Student: I'm starting from a nanobody against a peptidyl-tRNA hydrolase from an unclassified Ishigurovirus.

Target: MKKCYVFVHRGVKGSYTGIQALHAAVRLVSQNQDHPDIKAWADEFETVVILDGGNSSNMRTIYSLLTFADNPSATFRETDMDNLVTAIAYVPSEVEYMDIENIKLNGIGNLSSSIVDVIANSKTHRG

Starting design: QVQLQESGGGLVAAGGSLRLSCAASGNTSGIIAMGWYRQAPGKERELVASIVGDRYPHYADSVKGRFTISRDNAKNTVYLAMASLKPEDTAVYYCAAGTFEFRDTIGSPDEAFEYWGQGTQVTVSS

The predicted pose of the binder on its target:
Amino acid sequence: MKKCYVFVHRGVKGSYTGIQALHAAVRLVSQNQDHPDIKAWADEFETVVILDGGNSSNMRTIYSLLTFADNPSATFRETDMDNLVTAIAYVPSEVEYMDIENIKLNGIGNLSSSIVDVIANSKTHRG
Amino acid sequence: QVQLQESGGGLVAAGGSLRLSCAASGNTSGIIAMGWYRQAPGKERELVASIVGDRYPHYADSVKGRFTISRDNAKNTVYLAMASLKPEDTAVYYCAAGTFEFRDTIGSPDEAFEYWGQGTQVTVSS
Repeated sequence: MKKCYVFVHRGVKGSYTGIQALHAAVRLVSQNQDHPDIKAWADEFETVVILDGGNSSNMRTIYSLLTFADNPSATFRETDMDNLVTAIAYVPSEVEYMDIENIKLNGIGNLSSSIVDVIANSKTHRG
Repeated sequence: QVQLQESGGGLVAAGGSLRLSCAASGNTSGIIAMGWYRQAPGKERELVASIVGDRYPHYADSVKGRFTISRDNAKNTVYLAMASLKPEDTAVYYCAAGTFEFRDTIGSPDEAFEYWGQGTQVTVSS
């Protein structure tokens, strides 16, 4: 049930996609060890979904939406890419997860928070 | 810098409506989100509503269904339509705007809003 969604900048290619996502997810867990949703995901469910985060402007929009979401998130900056924010990791709350699934199945939007609409409508990062 | 000017506050009977406006001027490039906070006497300032871009609103539970936030990006103006007003909504309402610069971890939006208006009084009589 619990998943970690990682938005990876469109400019990240190939195997670097997974590496950026790994860094962001590790930071999410490291910075939020006592958070029940994040701990449950890390200890039990462990599913990761890598999404196309678009260009830098779109990554900033995602970042700002996450400040209003139910749970903490984490970013990663790649020094080899001029400190570009390459990845943003997020484990939704139970309510947010259910809304994401409803949007995917039924097309219903804006049920809990704006990030759920974005997650539900984002495409898998192609690398 | 960015300057925020609120308008539309006033006195209204319980059950009534008001519409607040906030115009941003100055160097508004880079503003990603705008929002409204309120502070009642003796209370801490609290987030009422915010909008990222012009299409991603967020509302405090206490106002959900009664208040509507919208933003006209061309005019750099944010609006708060307030309906079914209650005496508990009495407060000074502050407009806020932010660039939401990236951080390693995302805290509360209170830390991300950099620019604040002077406030406009909303008083709801019983």

How does it sit?

Tutor: Every structure and binding effect here is computed, not measured. Numbering runs sequentially along each chain, without an antibody scheme. The binder lies across the target helix spanning M59 to F68. From CDR3, F100 rests on target Y63, S64, T67 and F68, F102 rests on M59, R60, Y63 and V85, and D104 forms a salt bridge with R27. From CDR2, V52 and Y56 cover target L65.

Student: What happens with G to N at position 53 and T to P at position 105?

Tutor: This variant outperforms the start in silico and becomes the baseline, the design to beat. Binder N53 adds a hydrogen bond to target T61, and binder D104 gains one to Q31. P105 only grazes the target but may stiffen CDR3. Either change could be responsible.

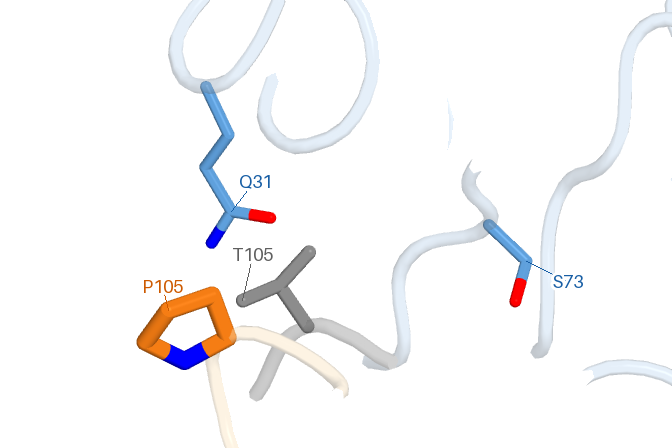
T to P at position 105 near target Q31 and S73, with the old side chain gray, the new orange and the target blue. Each close-up shows one of several predicted models, with close polar atoms joined by dashes; the text follows the consensus of the predictions, so the two can differ.

Student: And I to V at position 32 with R to S at position 103?

Tutor: It ties in silico, so the baseline stays. The smaller valine in CDR1 loosens contact with target R60. Serine keeps the backbone hydrogen bond to target Y63 and adds another, suggesting arginine's long side chain is dispensable.

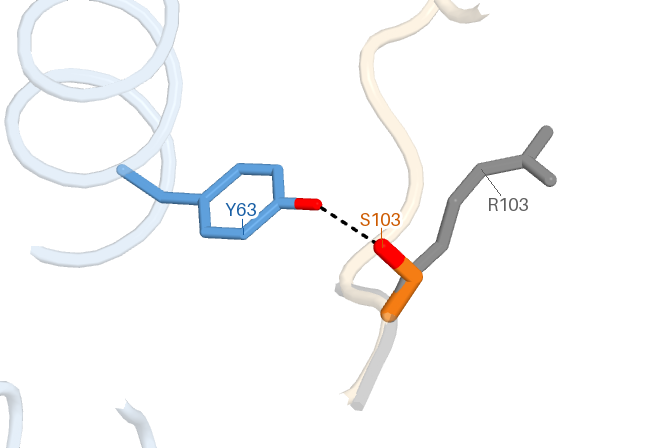
R to S at position 103 beside target Y63.

Student: N to D at position 53?

Tutor: Level with the baseline in silico, and not kept. Aspartate loses the hydrogen bond to target T61, and binder T99 loses its bond to R60, while binder I32 gains contact with T61. Asparagine's bond seems inessential.

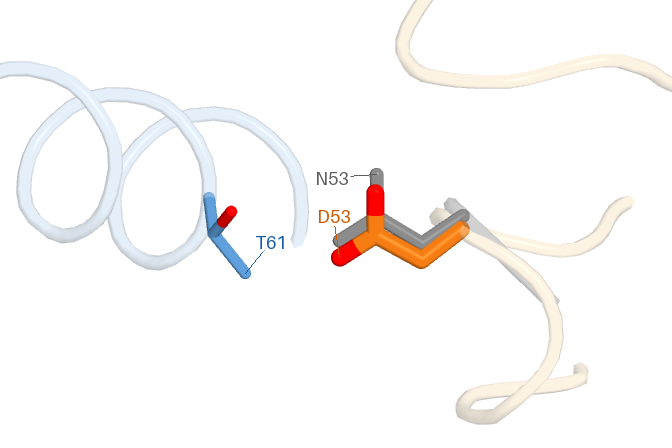
N to D at position 53 beside target T61.

Student: R to G at position 103?

Tutor: It underperforms badly in silico, with no reliable docked structure. Arginine and serine both bond to target Y63 through their backbone, so glycine may leave the loop too flexible to hold that geometry.

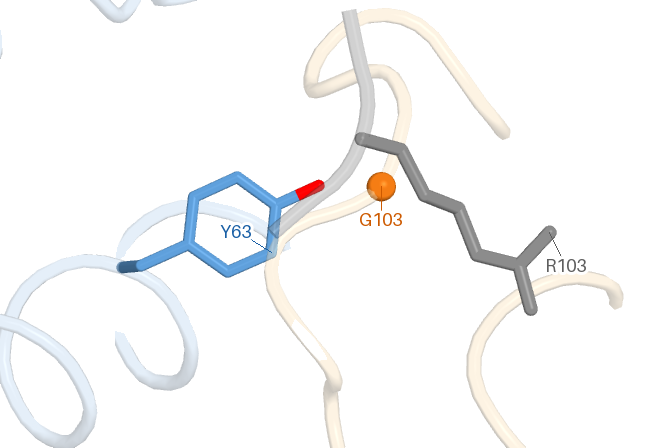
R to G at position 103 beside target Y63.

Student: How about F to Q at position 102 and P to S at position 105?

Tutor: The pair underperforms in silico. Glutamine hydrogen-bonds to target M59 and R77, but puts a polar group where a ring covered a partly hydrophobic patch. Binder D104 also loses target R27 and Q31, perhaps because the loop relaxes without proline.

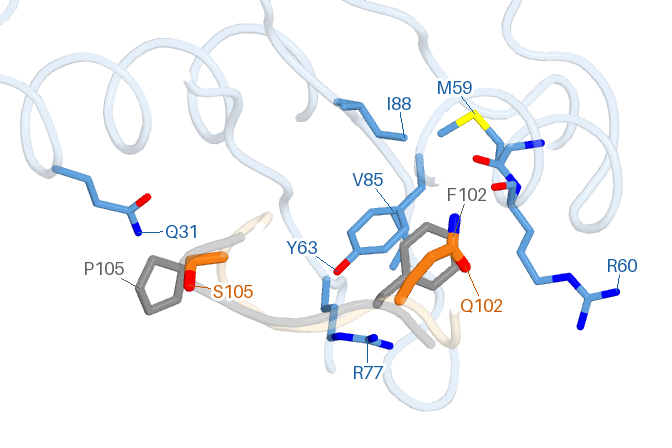
F to Q at position 102 and P to S at position 105, with target Q31, M59, R60, Y63 and V85.

Student: V to S at position 52 with F to L at position 102?

Tutor: In silico it underperforms by a wide margin, and its placement is uncertain. Valine lay against target S64 and L65, and phenylalanine against M59, R60, Y63 and V85. Shrinking both plausibly costs hydrophobic burial.

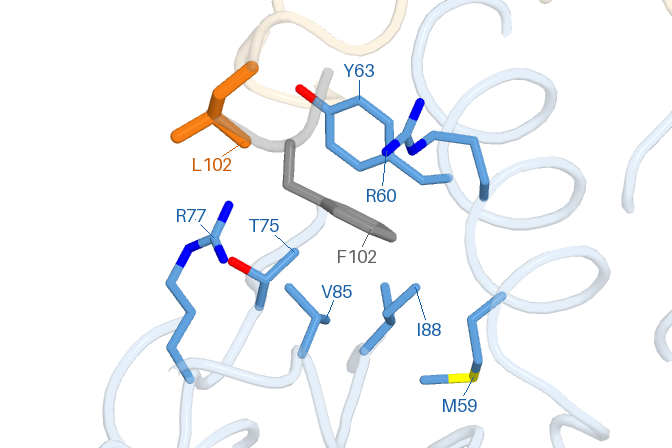
F to L at position 102, overlaid on the baseline pose, near target M59, R60, Y63 and V85.

Student: Y to H at position 56?

Tutor: Histidine underperforms in silico. Tyrosine spanned target T61, L65 and V118, whereas the smaller, more polar ring retains only L65. Reach seems to matter here.

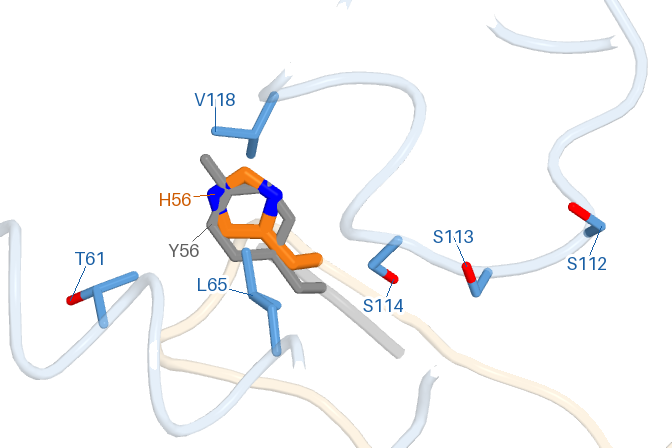
Y to H at position 56 near target T61, L65 and V118.

Student: V to G at position 52 and T to S at position 99?

Tutor: Together they underperform heavily in silico, giving no dependable pose. Glycine removes the side chain that covered target S64 and L65. Threonine bonded to target R60 through its backbone, which serine could also do, so I suspect position 52 without being able to isolate it.

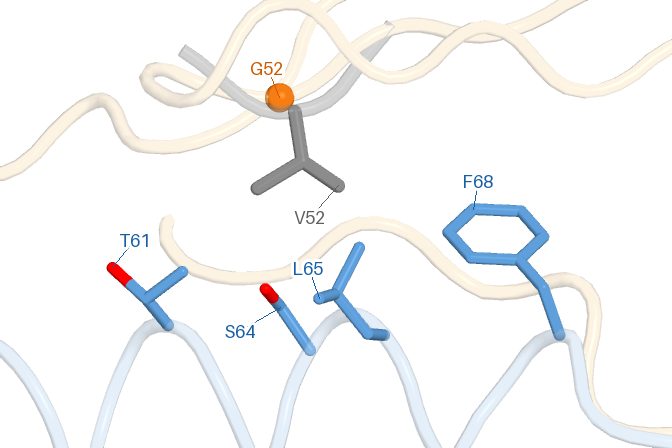
V to G at position 52, overlaid on the baseline pose, near target S64 and L65.

Student: N to Y at position 53 with F to D at position 100?

Tutor: This underperforms sharply in silico, and no convincing complex emerges. Aspartate would bury a charge where phenylalanine met target Y63, S64, T67 and F68. Tyrosine might also crowd target T61.

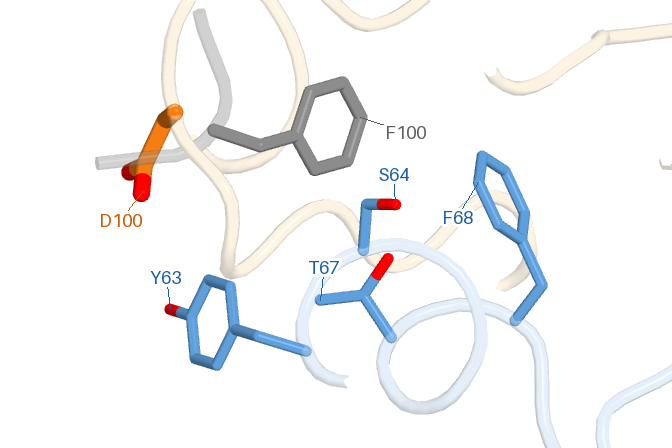
F to D at position 100, overlaid on the baseline pose, near target Y63, S64, T67 and F68.

Student: G to L at position 107 and E to K at position 111?

Tutor: The variant outperforms the baseline in silico, and both changes carry forward. Leucine only brushes target Y63 and T67, and position 111 has no lasting contact before or after. Elsewhere, binder I32 gains target S64 and binder V52 gains F68. Direct contacts don't explain this, though loop shape or charge might.

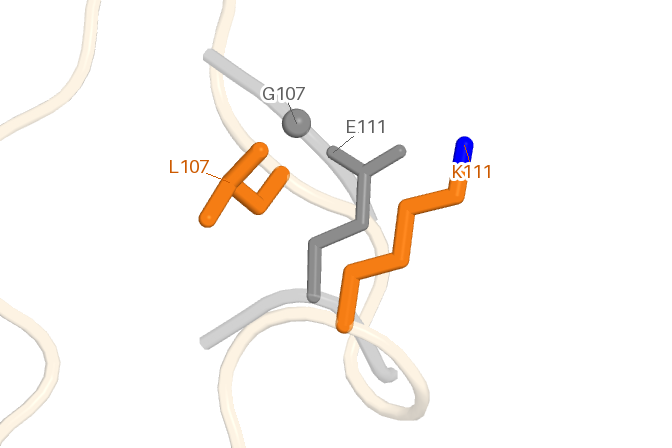
G to L at position 107 and E to K at position 111, with no target residue close enough to draw.

Student: V to W at position 52 and D to G at position 104?

Tutor: They underperform severely in silico, leaving the binding mode unresolved. Tryptophan may not fit valine's space against target S64, L65 and F68, while glycine gives up aspartate's links to R27 and Q31.

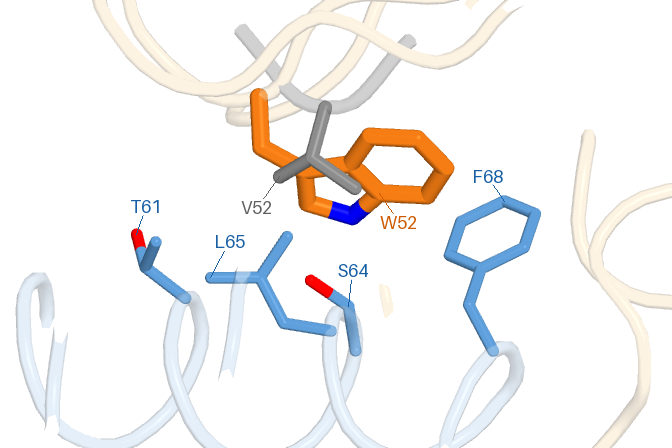
V to W at position 52 near target S64, L65 and F68.

Student: E to D at position 101 with F to L at position 102?

Tutor: That combination underperforms greatly in silico. Yet glutamate only skimmed target R60 and Y63, and leucine keeps phenylalanine's partners while adding a backbone bond to R77. The recently gained contacts of binder I32 and V52 disappear. Leucine may fill the patch less well, but the contacts hardly explain so large a drop.

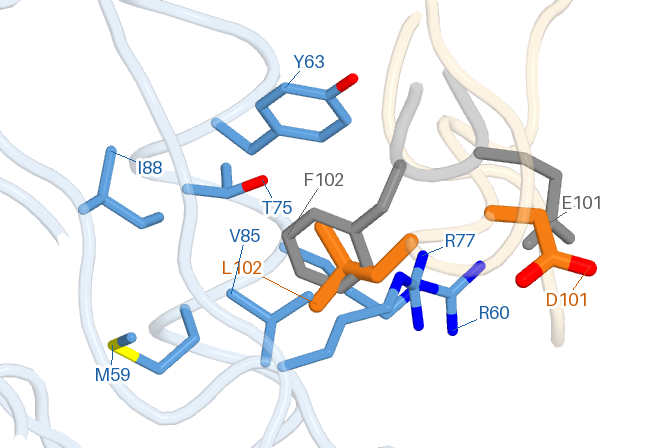
E to D at position 101 and F to L at position 102 near target M59, R60, Y63, R77 and V85.

Student: I to Y at position 32?

Tutor: Tyrosine underperforms drastically in silico, without a trustworthy pose. Isoleucine nestles against target R60 and S64, and valine was tolerated, so the ring is probably too bulky.

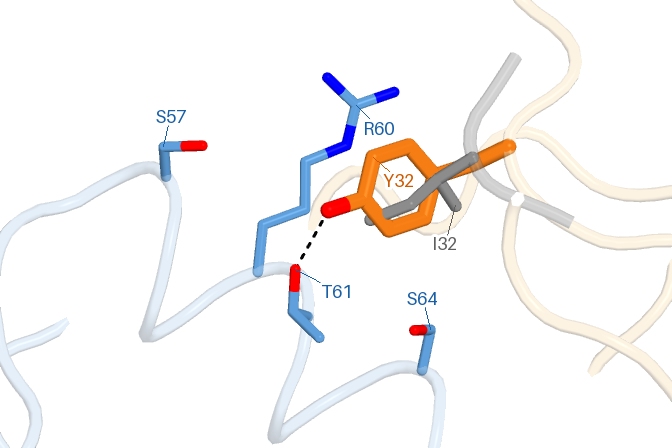
I to Y at position 32 near target R60 and S64.

Student: F to W at position 113?

Tutor: It underperforms in silico. Either ring contacts target F68, but with tryptophan, binder V52 loses F68 and binder I32 loses S64. The larger ring may nudge the binder out of position.

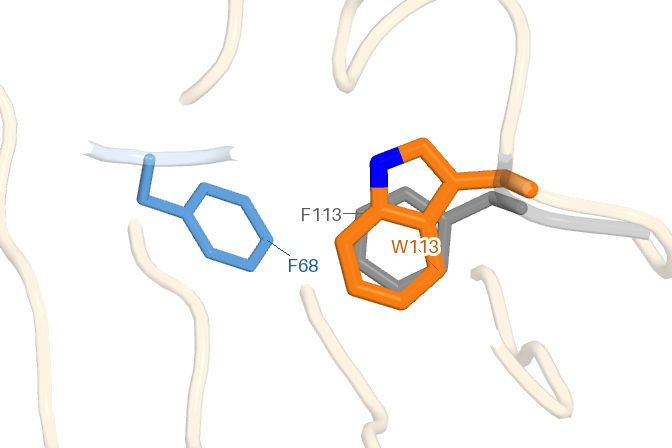
F to W at position 113 beside target F68.

Student: I to P at position 106?

Tutor: Proline outperforms isoleucine in silico, making this the baseline. It keeps target Y63 and trades L66 and T67 for S73 and A74. Farther away, binder H58 gains a hydrogen bond to the backbone of target F68, and the binder's framework K64 gains one to target S112. Consecutive prolines may fix CDR3 in a shape that seats the whole binder better.

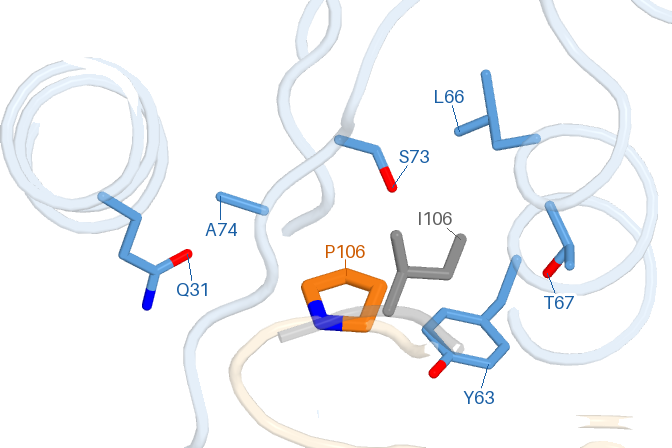
I to P at position 106 near target Y63, L66, T67, S73 and A74.

Student: N to K at position 53 and F to W at position 100?

Tutor: In silico, the variant underperforms. Lysine still bonds to target T61, and tryptophan adds a bond to T67. However, binder H58 and K64 lose their new bonds and binder V52 loses target F68, so the added bulk may disturb the wider fit.

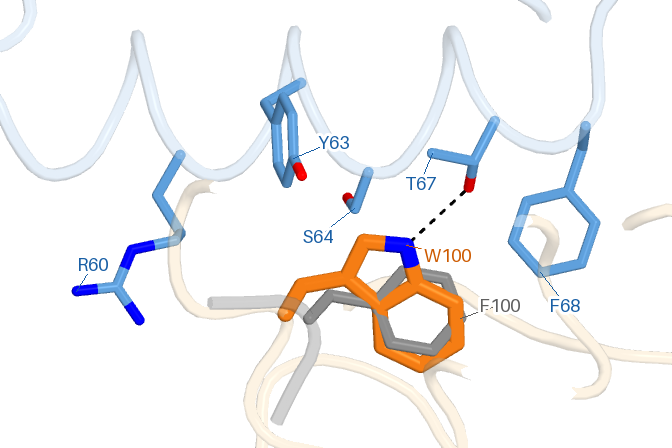
F to W at position 100 near target Y63, S64, T67 and F68.

Student: S to N at position 50 and A to S at position 112?

Tutor: These underperform in silico. Asparagine still meets target F68, while serine loses alanine's faint touch on T67. Binder P57 and K64 lose their bonds to target S114 and S112 respectively, suggesting a shifted pose.

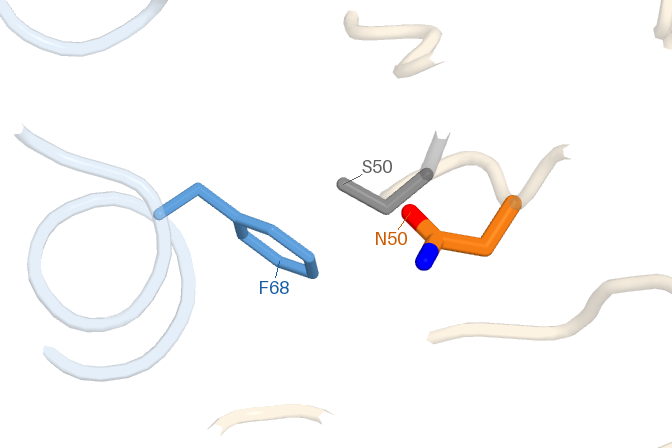
S to N at position 50 beside target F68.

Student: Which design comes out best?

Tutor: The one carrying N53, P105, P106, L107 and K111. It far outperforms the start in silico, with a confidently predicted interface.

Final design: QVQLQESGGGLVAAGGSLRLSCAASGNTSGIIAMGWYRQAPGKERELVASIVNDRYPHYADSVKGRFTISRDNAKNTVYLAMASLKPEDTAVYYCAAGTFEFRDPPLSPDKAFEYWGQGTQVTVSS

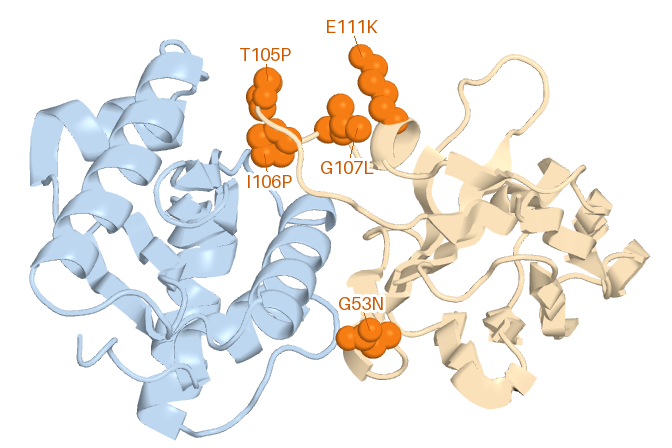
The final complex, with the target pale blue, the binder pale orange and side chains that differ from the start as orange spheres.

Student: So what does this target want from a binder?

Tutor: The predictions favor close, mostly hydrophobic coverage of its M59 to F68 helix. On the binder, that means phenylalanines at 100, 102 and 113, compact branched residues at 32 and 52, and tyrosine at 56 reaching target V118. Polar links line the edges: binder D104 to target R27 and Q31, binder H58 to the F68 backbone, and binder K64 to S112. Prolines at 105 and 106 appear to brace CDR3, while 53 accepts asparagine or aspartate and 103 accepts arginine or serine.

They disfavor glycine at 103, larger rings at 32 or 113, and histidine at 56. Replacing V52, F100 or F102 also looks risky, although that evidence comes only from paired changes. An extra hydrogen bond is no guarantee of better predicted binding when the surrounding fit loosens.